# Editing a nanobody against an ArsR-type helix-turn-helix domain

A leucine, set on a helix among glutamates and an arginine, stood out in the largely charged site examined here. The target was a bacterial HTH arsR-type domain-containing protein, and the binder was a 125-residue nanobody. All structures, and every reported gain, loss or lack of effect, were computational estimates rather than measurements.

Target sequence: MRPFKHLPLSEFVLERLFYALSDPVRLEIVRLLAELGEASCGELDGGRAKSTMSHHFRVLRDAGLVQTQTIGTTHMNSLRREDLSNRFPGLLETILSQRE

Starting nanobody: QVQLQESGGGLVQPGGSLRLSCAASGFTDPPKTMGWFRQAPGKEREFVAASLTKHSRTNYADSVKGRFTISTDNAKNTVYLQMNSLNSGDTAVYYCAASSGLHYWAEREEEYDYWGQGTQVTVSS

Predicted starting complex, target first:
């Protein structure tokens, strides 16, 4: 398996973050990861197709929201909370504190 | 064949308590989200409580928060609803529901794939 390439902190931009969070599935994934700390794609799929979930995780990684680590044959996902806090202080926490 | 079987309903006086149980069977993989809904006569079915079965996260409707507690026994694939300080507004048929997915709020009926037959709870003096 090839390790995932993650967006450099210098390339984090606000509009890409907002695009990634503008989808209810991706927002739910982010909320679940914030609650769980880390989780596999299979735990987070909500019964959705693998190709749909692969797309959502790619968008989340490309925005700097999610990092994916290969542990054995499993892809474990977590939020890049420290990086996001450095680039956009308090933003993610404010978003996640809202109830929709 | 997937089944959800509720039990523990009955007649109780105001201020009393009941514990509802819901046993899940026939699942290839254990449900990831379990919930309780209720329907009073003449009303729409409404959310009561939900739990992510292998995680600590729970969610409650405002009307039951502090009085009701959802819990799980993952070894038995069973979810419980402990109902304390019951009042006449709690009179309803209570339904157990299960989802194969994780849902953060888990308040919407369409998030649940399987439903029990319901158990009657009646609060009267």

Numbering runs sequentially along each chain, not by an antibody scheme. Initially, the binder's CDR3 placed L102 against target L32 and E43, and Y104 against target R31 and L32. Binder W105 and E107 met target R99, while CDR2 residues H55 and R57 touched target L36 and E35, respectively. Each round edited the best binder so far, called the parent sequence, and was compared with it.

## Round 1

With W105->Y, the binder was predicted to grip the target about as well as before. Both aromatic side chains rested against target R99, suggesting that the smaller ring sufficed beside this arginine. The parent sequence was retained.

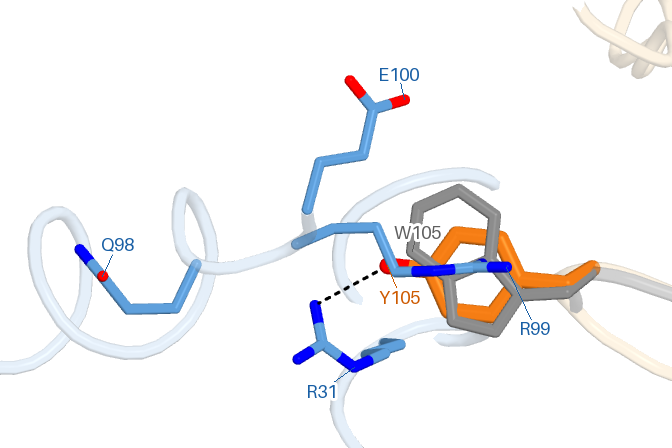
W105->Y near target R31, Q98, R99 and E100, with the old side chain gray, the new one orange and target residues blue. Here and below, any dashes link polar atoms that lie close in one sampled model; the description keeps to bonds found in a majority of the models.

## Round 2

The complex bearing G101->S was predicted to be tighter than that of the parent sequence. Glycine in CDR3 had only grazed target loop residue G46, whereas serine settled against it. A small side chain may have filled spare room or steadied the binder's loop. S101 was carried forward.

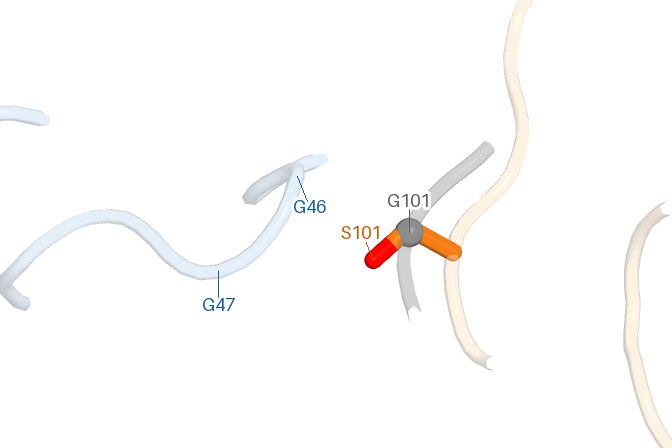
G101->S beside target G46 and G47.

## Round 3

Following Y104->P, the modelled complex showed severely impaired binding. Proline still lay against target E28, R31 and L32, but tyrosine's main-chain hydrogen bond to E28 was gone. Proline has neither an amide hydrogen nor an aromatic face, and both absences may have mattered. New hydrogen bonds from binder H55 to target E43 and binder R57 to the target E35 backbone did not compensate, and the edit was dropped.

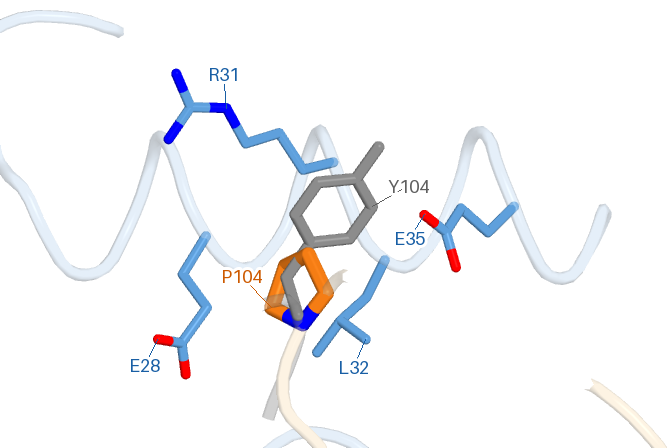
Y104->P among target E28, R31, L32 and E35.

## Round 4

Adding L52->A + R57->T + S101->V + W105->N was expected to make binding much weaker. The variant could not be placed reliably on the target. The original residues had touched target L32 (lightly), E35, G46 and R99, respectively. Three side chains shrank and one became branched, but their effects could not be separated. None was kept.

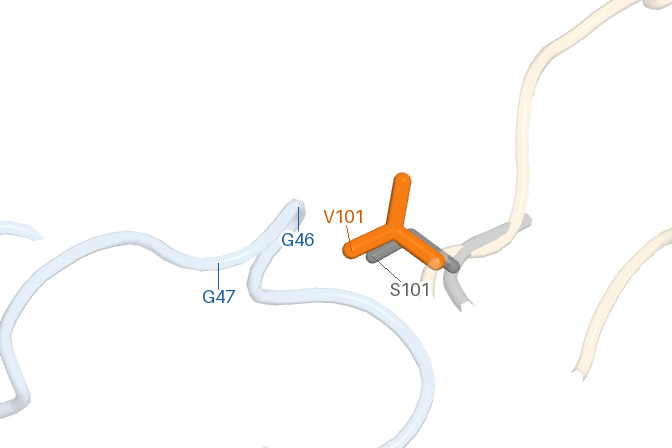
S101->V near target G46 and G47.

## Round 5

For predicted binding, Y104->R was very harmful, and no dependable pose emerged. Tyrosine had covered target R31 and L32. Arginine would bring positive charge beside R31 and offer L32 a poorer nonpolar surface, a plausible reason for the loss. Y104 stayed.

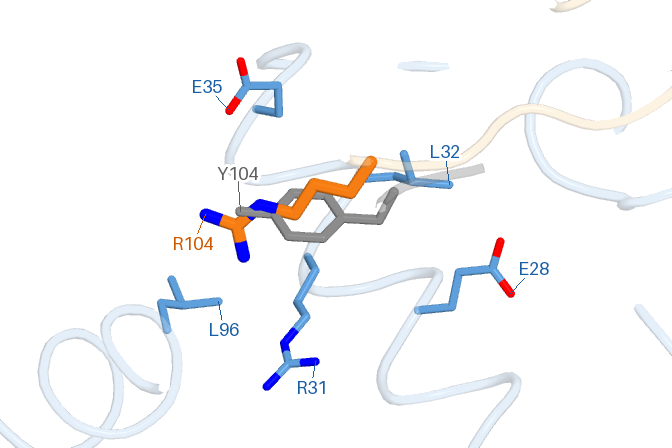
Y104->R with target E28, R31, L32, E35 and L96.

## Round 6

With Y104->M, the binder was predicted to grip the target less well. Methionine preserved the main-chain bond to target E28 and the contacts with R31 and L32, and also reached E35. Elsewhere, binder K32 met target E43 and binder R57 formed a salt bridge with E35. A loss despite these additions suggested that a flexible hydrophobic chain could not replace tyrosine's flat ring. The edit was discarded.

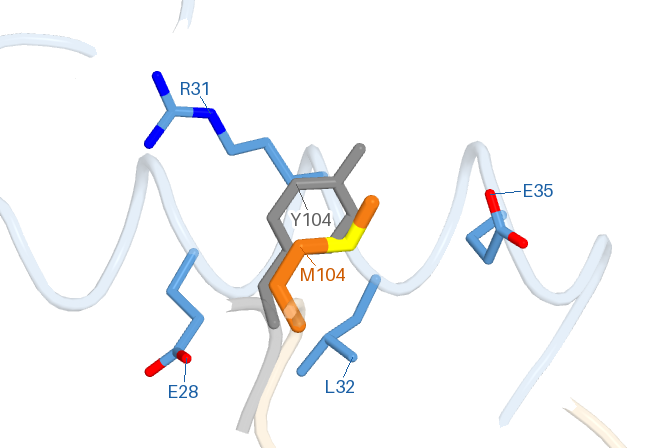
Y104->M against target E28, R31, L32 and E35.

## Round 7

The complex carrying L102->Y was computed to be tighter than its predecessor. Tyrosine kept leucine's contacts with target L32 and E43, extended to L36, and formed a backbone-to-backbone hydrogen bond with E43. Binder S101 exchanged simple contact for hydrogen bonds to target D45 and the G46 backbone, while binder K32 in CDR1 met E43. The larger ring probably bridged the two leucines and seated the loop better. Y102 joined the parent sequence.

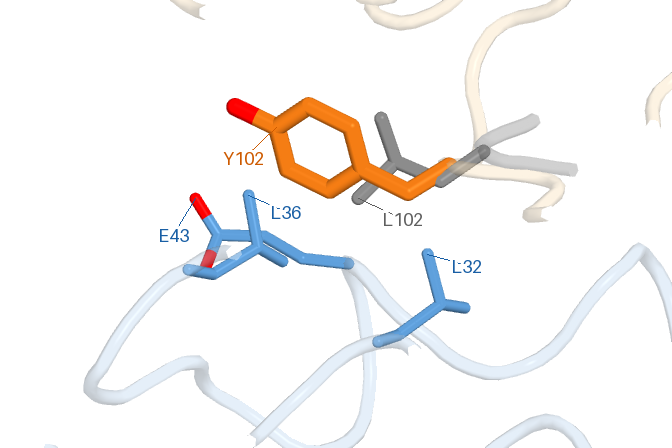
L102->Y beside target L32, L36 and E43.

## Round 8

Following S56->R + Y102->P + H103->Y + Y104->F, predicted binding was greatly impaired, with no trustworthy placement. Binder S56 had only brushed target E35, and binder H103 had skimmed E28, L32 and G46. Proline at 102 removed a ring contacting L32 and L36 and could have disrupted the backbone bond to E43. It was a reasonable suspect, although no edit was isolated. The set was rejected.

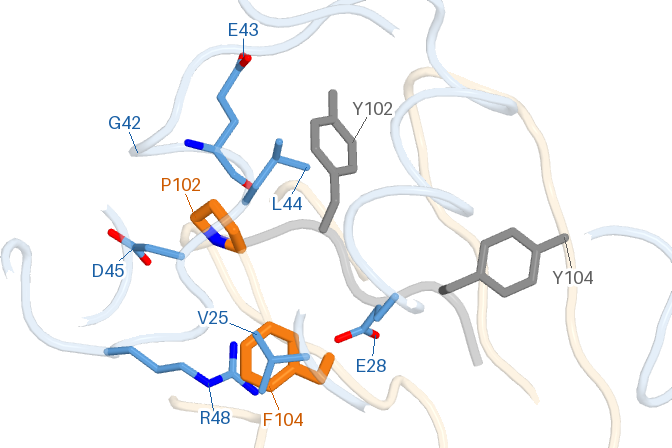
Y104->F and Y102->P overlaid on the parent pose, near target V25, E28, G42, E43, L44, D45 and R48.

## Round 9

Adding Y104->R, now alongside Y102, was expected to weaken binding sharply. Again, no reliable pose was found. The improved contacts at 102 apparently could not offset losing the ring over target E28, R31 and L32. The parent sequence stood.

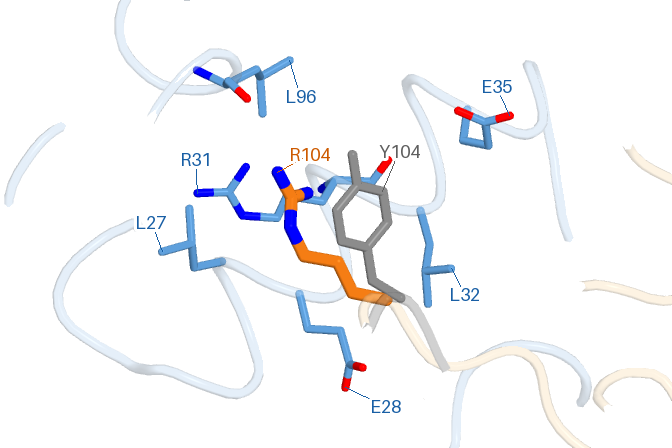
Y104->R overlaid on the parent pose, near target L27, E28, R31, L32, E35 and L96.

## Round 10

For modelled binding, R57->K was inconsequential. Lysine lay against target E35 as arginine had, so either long, positive CDR2 side chain seemed acceptable beside this glutamate. The edit was not adopted.

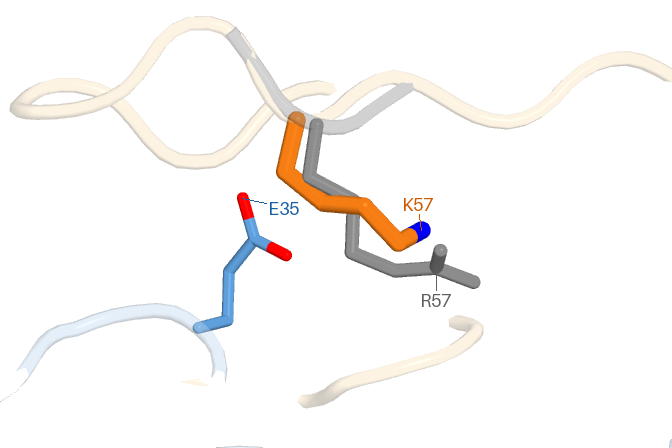
R57->K next to target E35.

## Round 11

With H55->Y, the binder's predicted grip on the target was worse. Both rings touched target L36, so the contacts did not explain the decline. Extra bulk may have suited this part of CDR2 poorly. H55 remained.

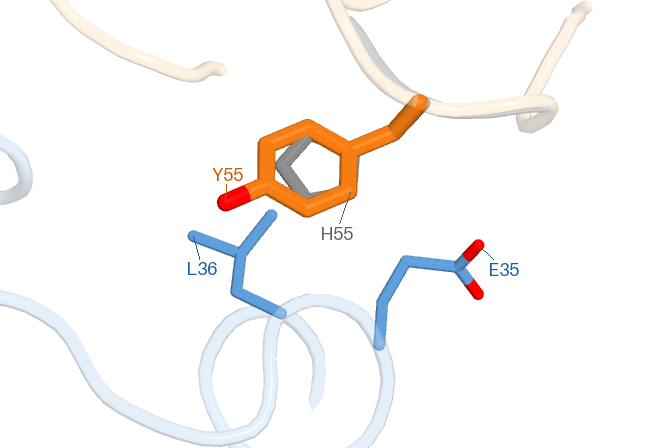
H55->Y near target E35 and L36.

## Round 12

The complex bearing H55->G + S56->D + R57->K + W105->Y was predicted to be tighter than with the parent sequence. G55 gave up histidine's contact with target L36 and merely skirted E35. Binder D56 and K57 both hydrogen-bonded to E35 through their main chains, despite D56 bringing a like charge nearby. Binder K54 now lay against L36 and bonded to the target E38 backbone, binder L52 settled onto L32, and Y105 maintained contact with R99.

Glycine may have let CDR2 fit closer to the helix. The edits at 57 and 105 had each been neutral alone in earlier backgrounds, pointing toward 55 and 56, but no single edit could be credited. All four were carried forward.

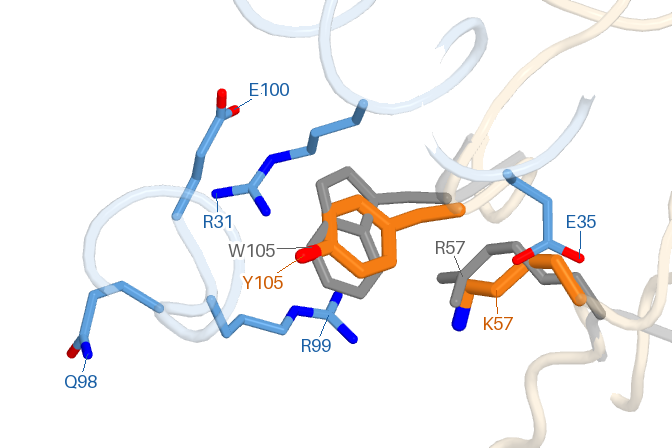
W105->Y and R57->K with target R31, E35, Q98, R99 and E100.

## Round 13

Following E107->K, the complex showed essentially unchanged predicted binding. The salt bridge to target R99 disappeared, and lysine found no lasting partner. However, binder Y105 gained hydrogen bonds to target R31 and E100, and binder H103 met G46, perhaps balancing the loss. E107 was retained.

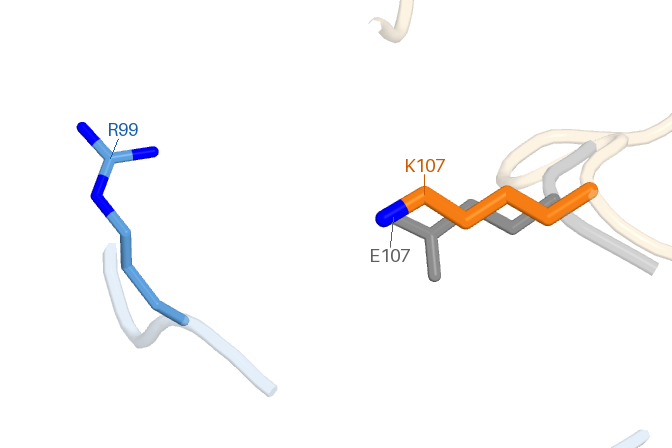
E107->K near target R99.

## Round 14

Adding Y102->F was expected to leave binding about the same. Phenylalanine preserved the contacts with target L32, L36 and E43 and the backbone bond to E43, losing only a contact with L44 that tyrosine made in this background. The ring therefore seemed more important than its hydroxyl. The parent sequence kept Y102.

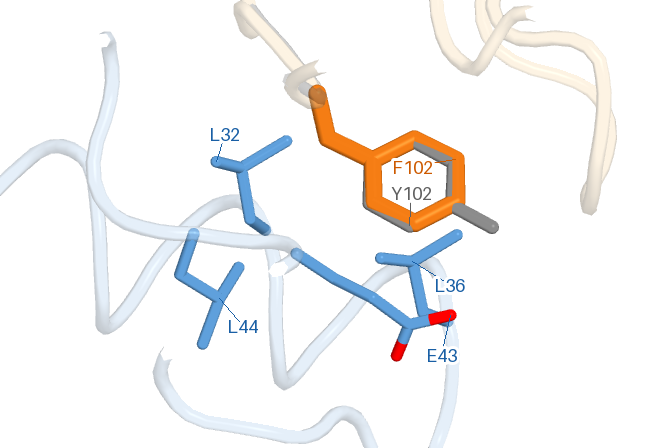
Y102->F among target L32, L36, E43 and L44.

## Round 15

For predicted binding, K57->I + N59->D + S101->F + Y102->F was highly detrimental, leaving no credible pose. Y102->F alone had been tolerated, which cast suspicion on the others. Phenylalanine at 101 removed serine's hydroxyl and may have crowded target D45 and G46. Isoleucine removed a positive charge beside target E35, while binder N59 had scarcely reached R99. The cause remained unresolved, and the set was dropped.

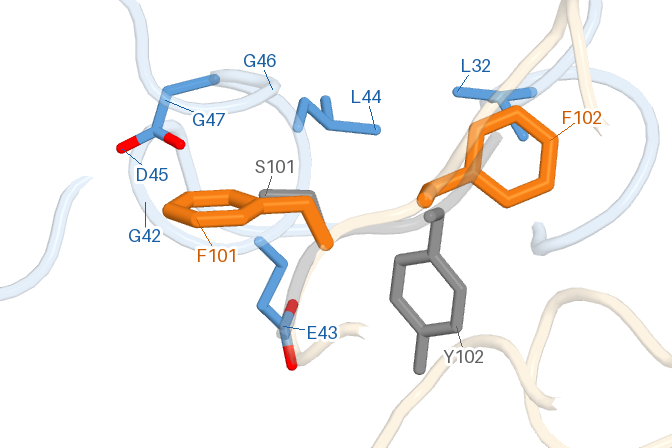
Y102->F and S101->F overlaid on the parent pose, near target L32 and G42 through G47.

## Round 16

With Y104->R in the remodelled CDR2 background, the binder was predicted to grip far less well. This time a pose was obtained. Arginine kept the main-chain bond to target E28 and touched E28, R31 and L32, but placed its charge close to R31. Binder L52 also lost contact with L32, although binder H103 gained one with G46. Repulsion and loss of the ring were likely contributors. Y104 was kept.

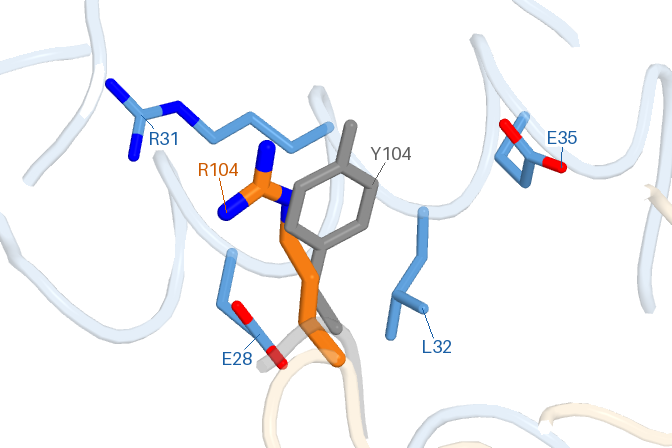
Y104->R beside target E28, R31, L32 and E35.

## Round 17

The complex bearing E107->L was computed to be looser than with the parent sequence. Leucine lost the salt bridge to target R99 and made no steady contact, while binder K54 lost its bond to the target E38 backbone. Lysine had broken the same bridge without penalty, so the difference may have lain in leucine's lack of compensating contacts or its poor suitability for an exposed position. The edit was not kept.

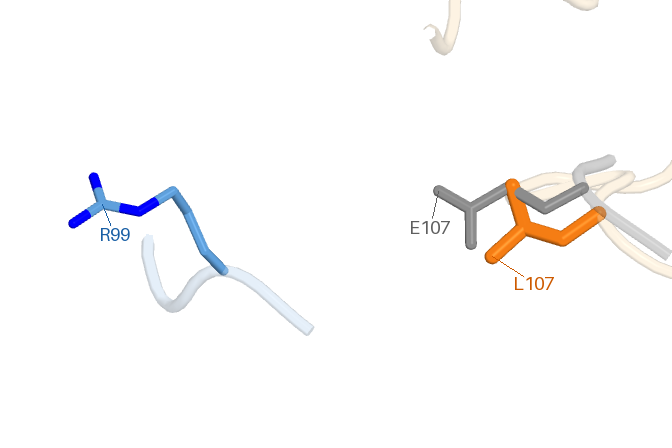
E107->L near target R99.

## The final design and the target's preferences

The best design came from round 12 and carried H55->G + S56->D + R57->K + G101->S + L102->Y + W105->Y. It was predicted to bind far better than the starting nanobody, with a confidently modelled interface.

Final sequence: QVQLQESGGGLVQPGGSLRLSCAASGFTDPPKTMGWFRQAPGKEREFVAASLTKGDKTNYADSVKGRFTISTDNAKNTVYLQMNSLNSGDTAVYYCAASSSYHYYAEREEEYDYWGQGTQVTVSS

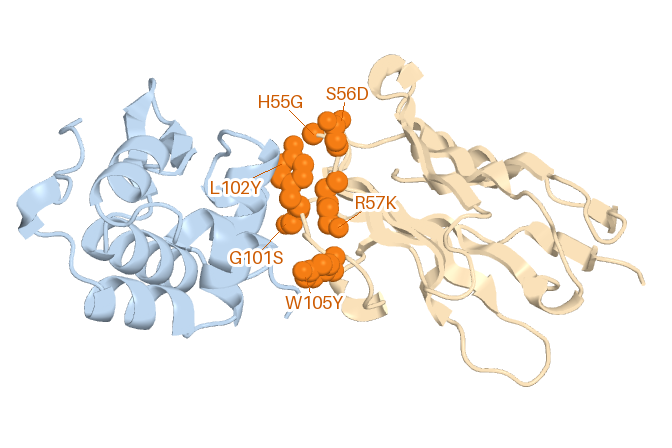
The final complex, with the target pale blue, the binder pale orange and side chains differing from the start as orange spheres.

The predictions favored two aromatic CDR3 side chains around target L32. Binder position 104 did best with tyrosine, covering target E28, R31 and L32 while its main chain bonded to E28. Position 102 accepted tyrosine or phenylalanine, spanning target L32 and L36 with a backbone bond to E43. Beside it, small, polar S101 suited target D45 and G46.

In CDR2, the favored combination was G55, D56 and K57, with main-chain bonds to target E35 and binder K54 reaching L36 and E38. Position 57 accepted arginine or lysine, and position 105 accepted tryptophan or tyrosine against target R99. Position 107 tolerated glutamate or lysine, so its salt bridge appeared replaceable.

The predictions argued against proline, arginine or methionine at binder position 104, tyrosine at 55 and leucine at 107. Proline at 102 and larger nonpolar residues at 101 also warranted caution, although they were tested only alongside other edits.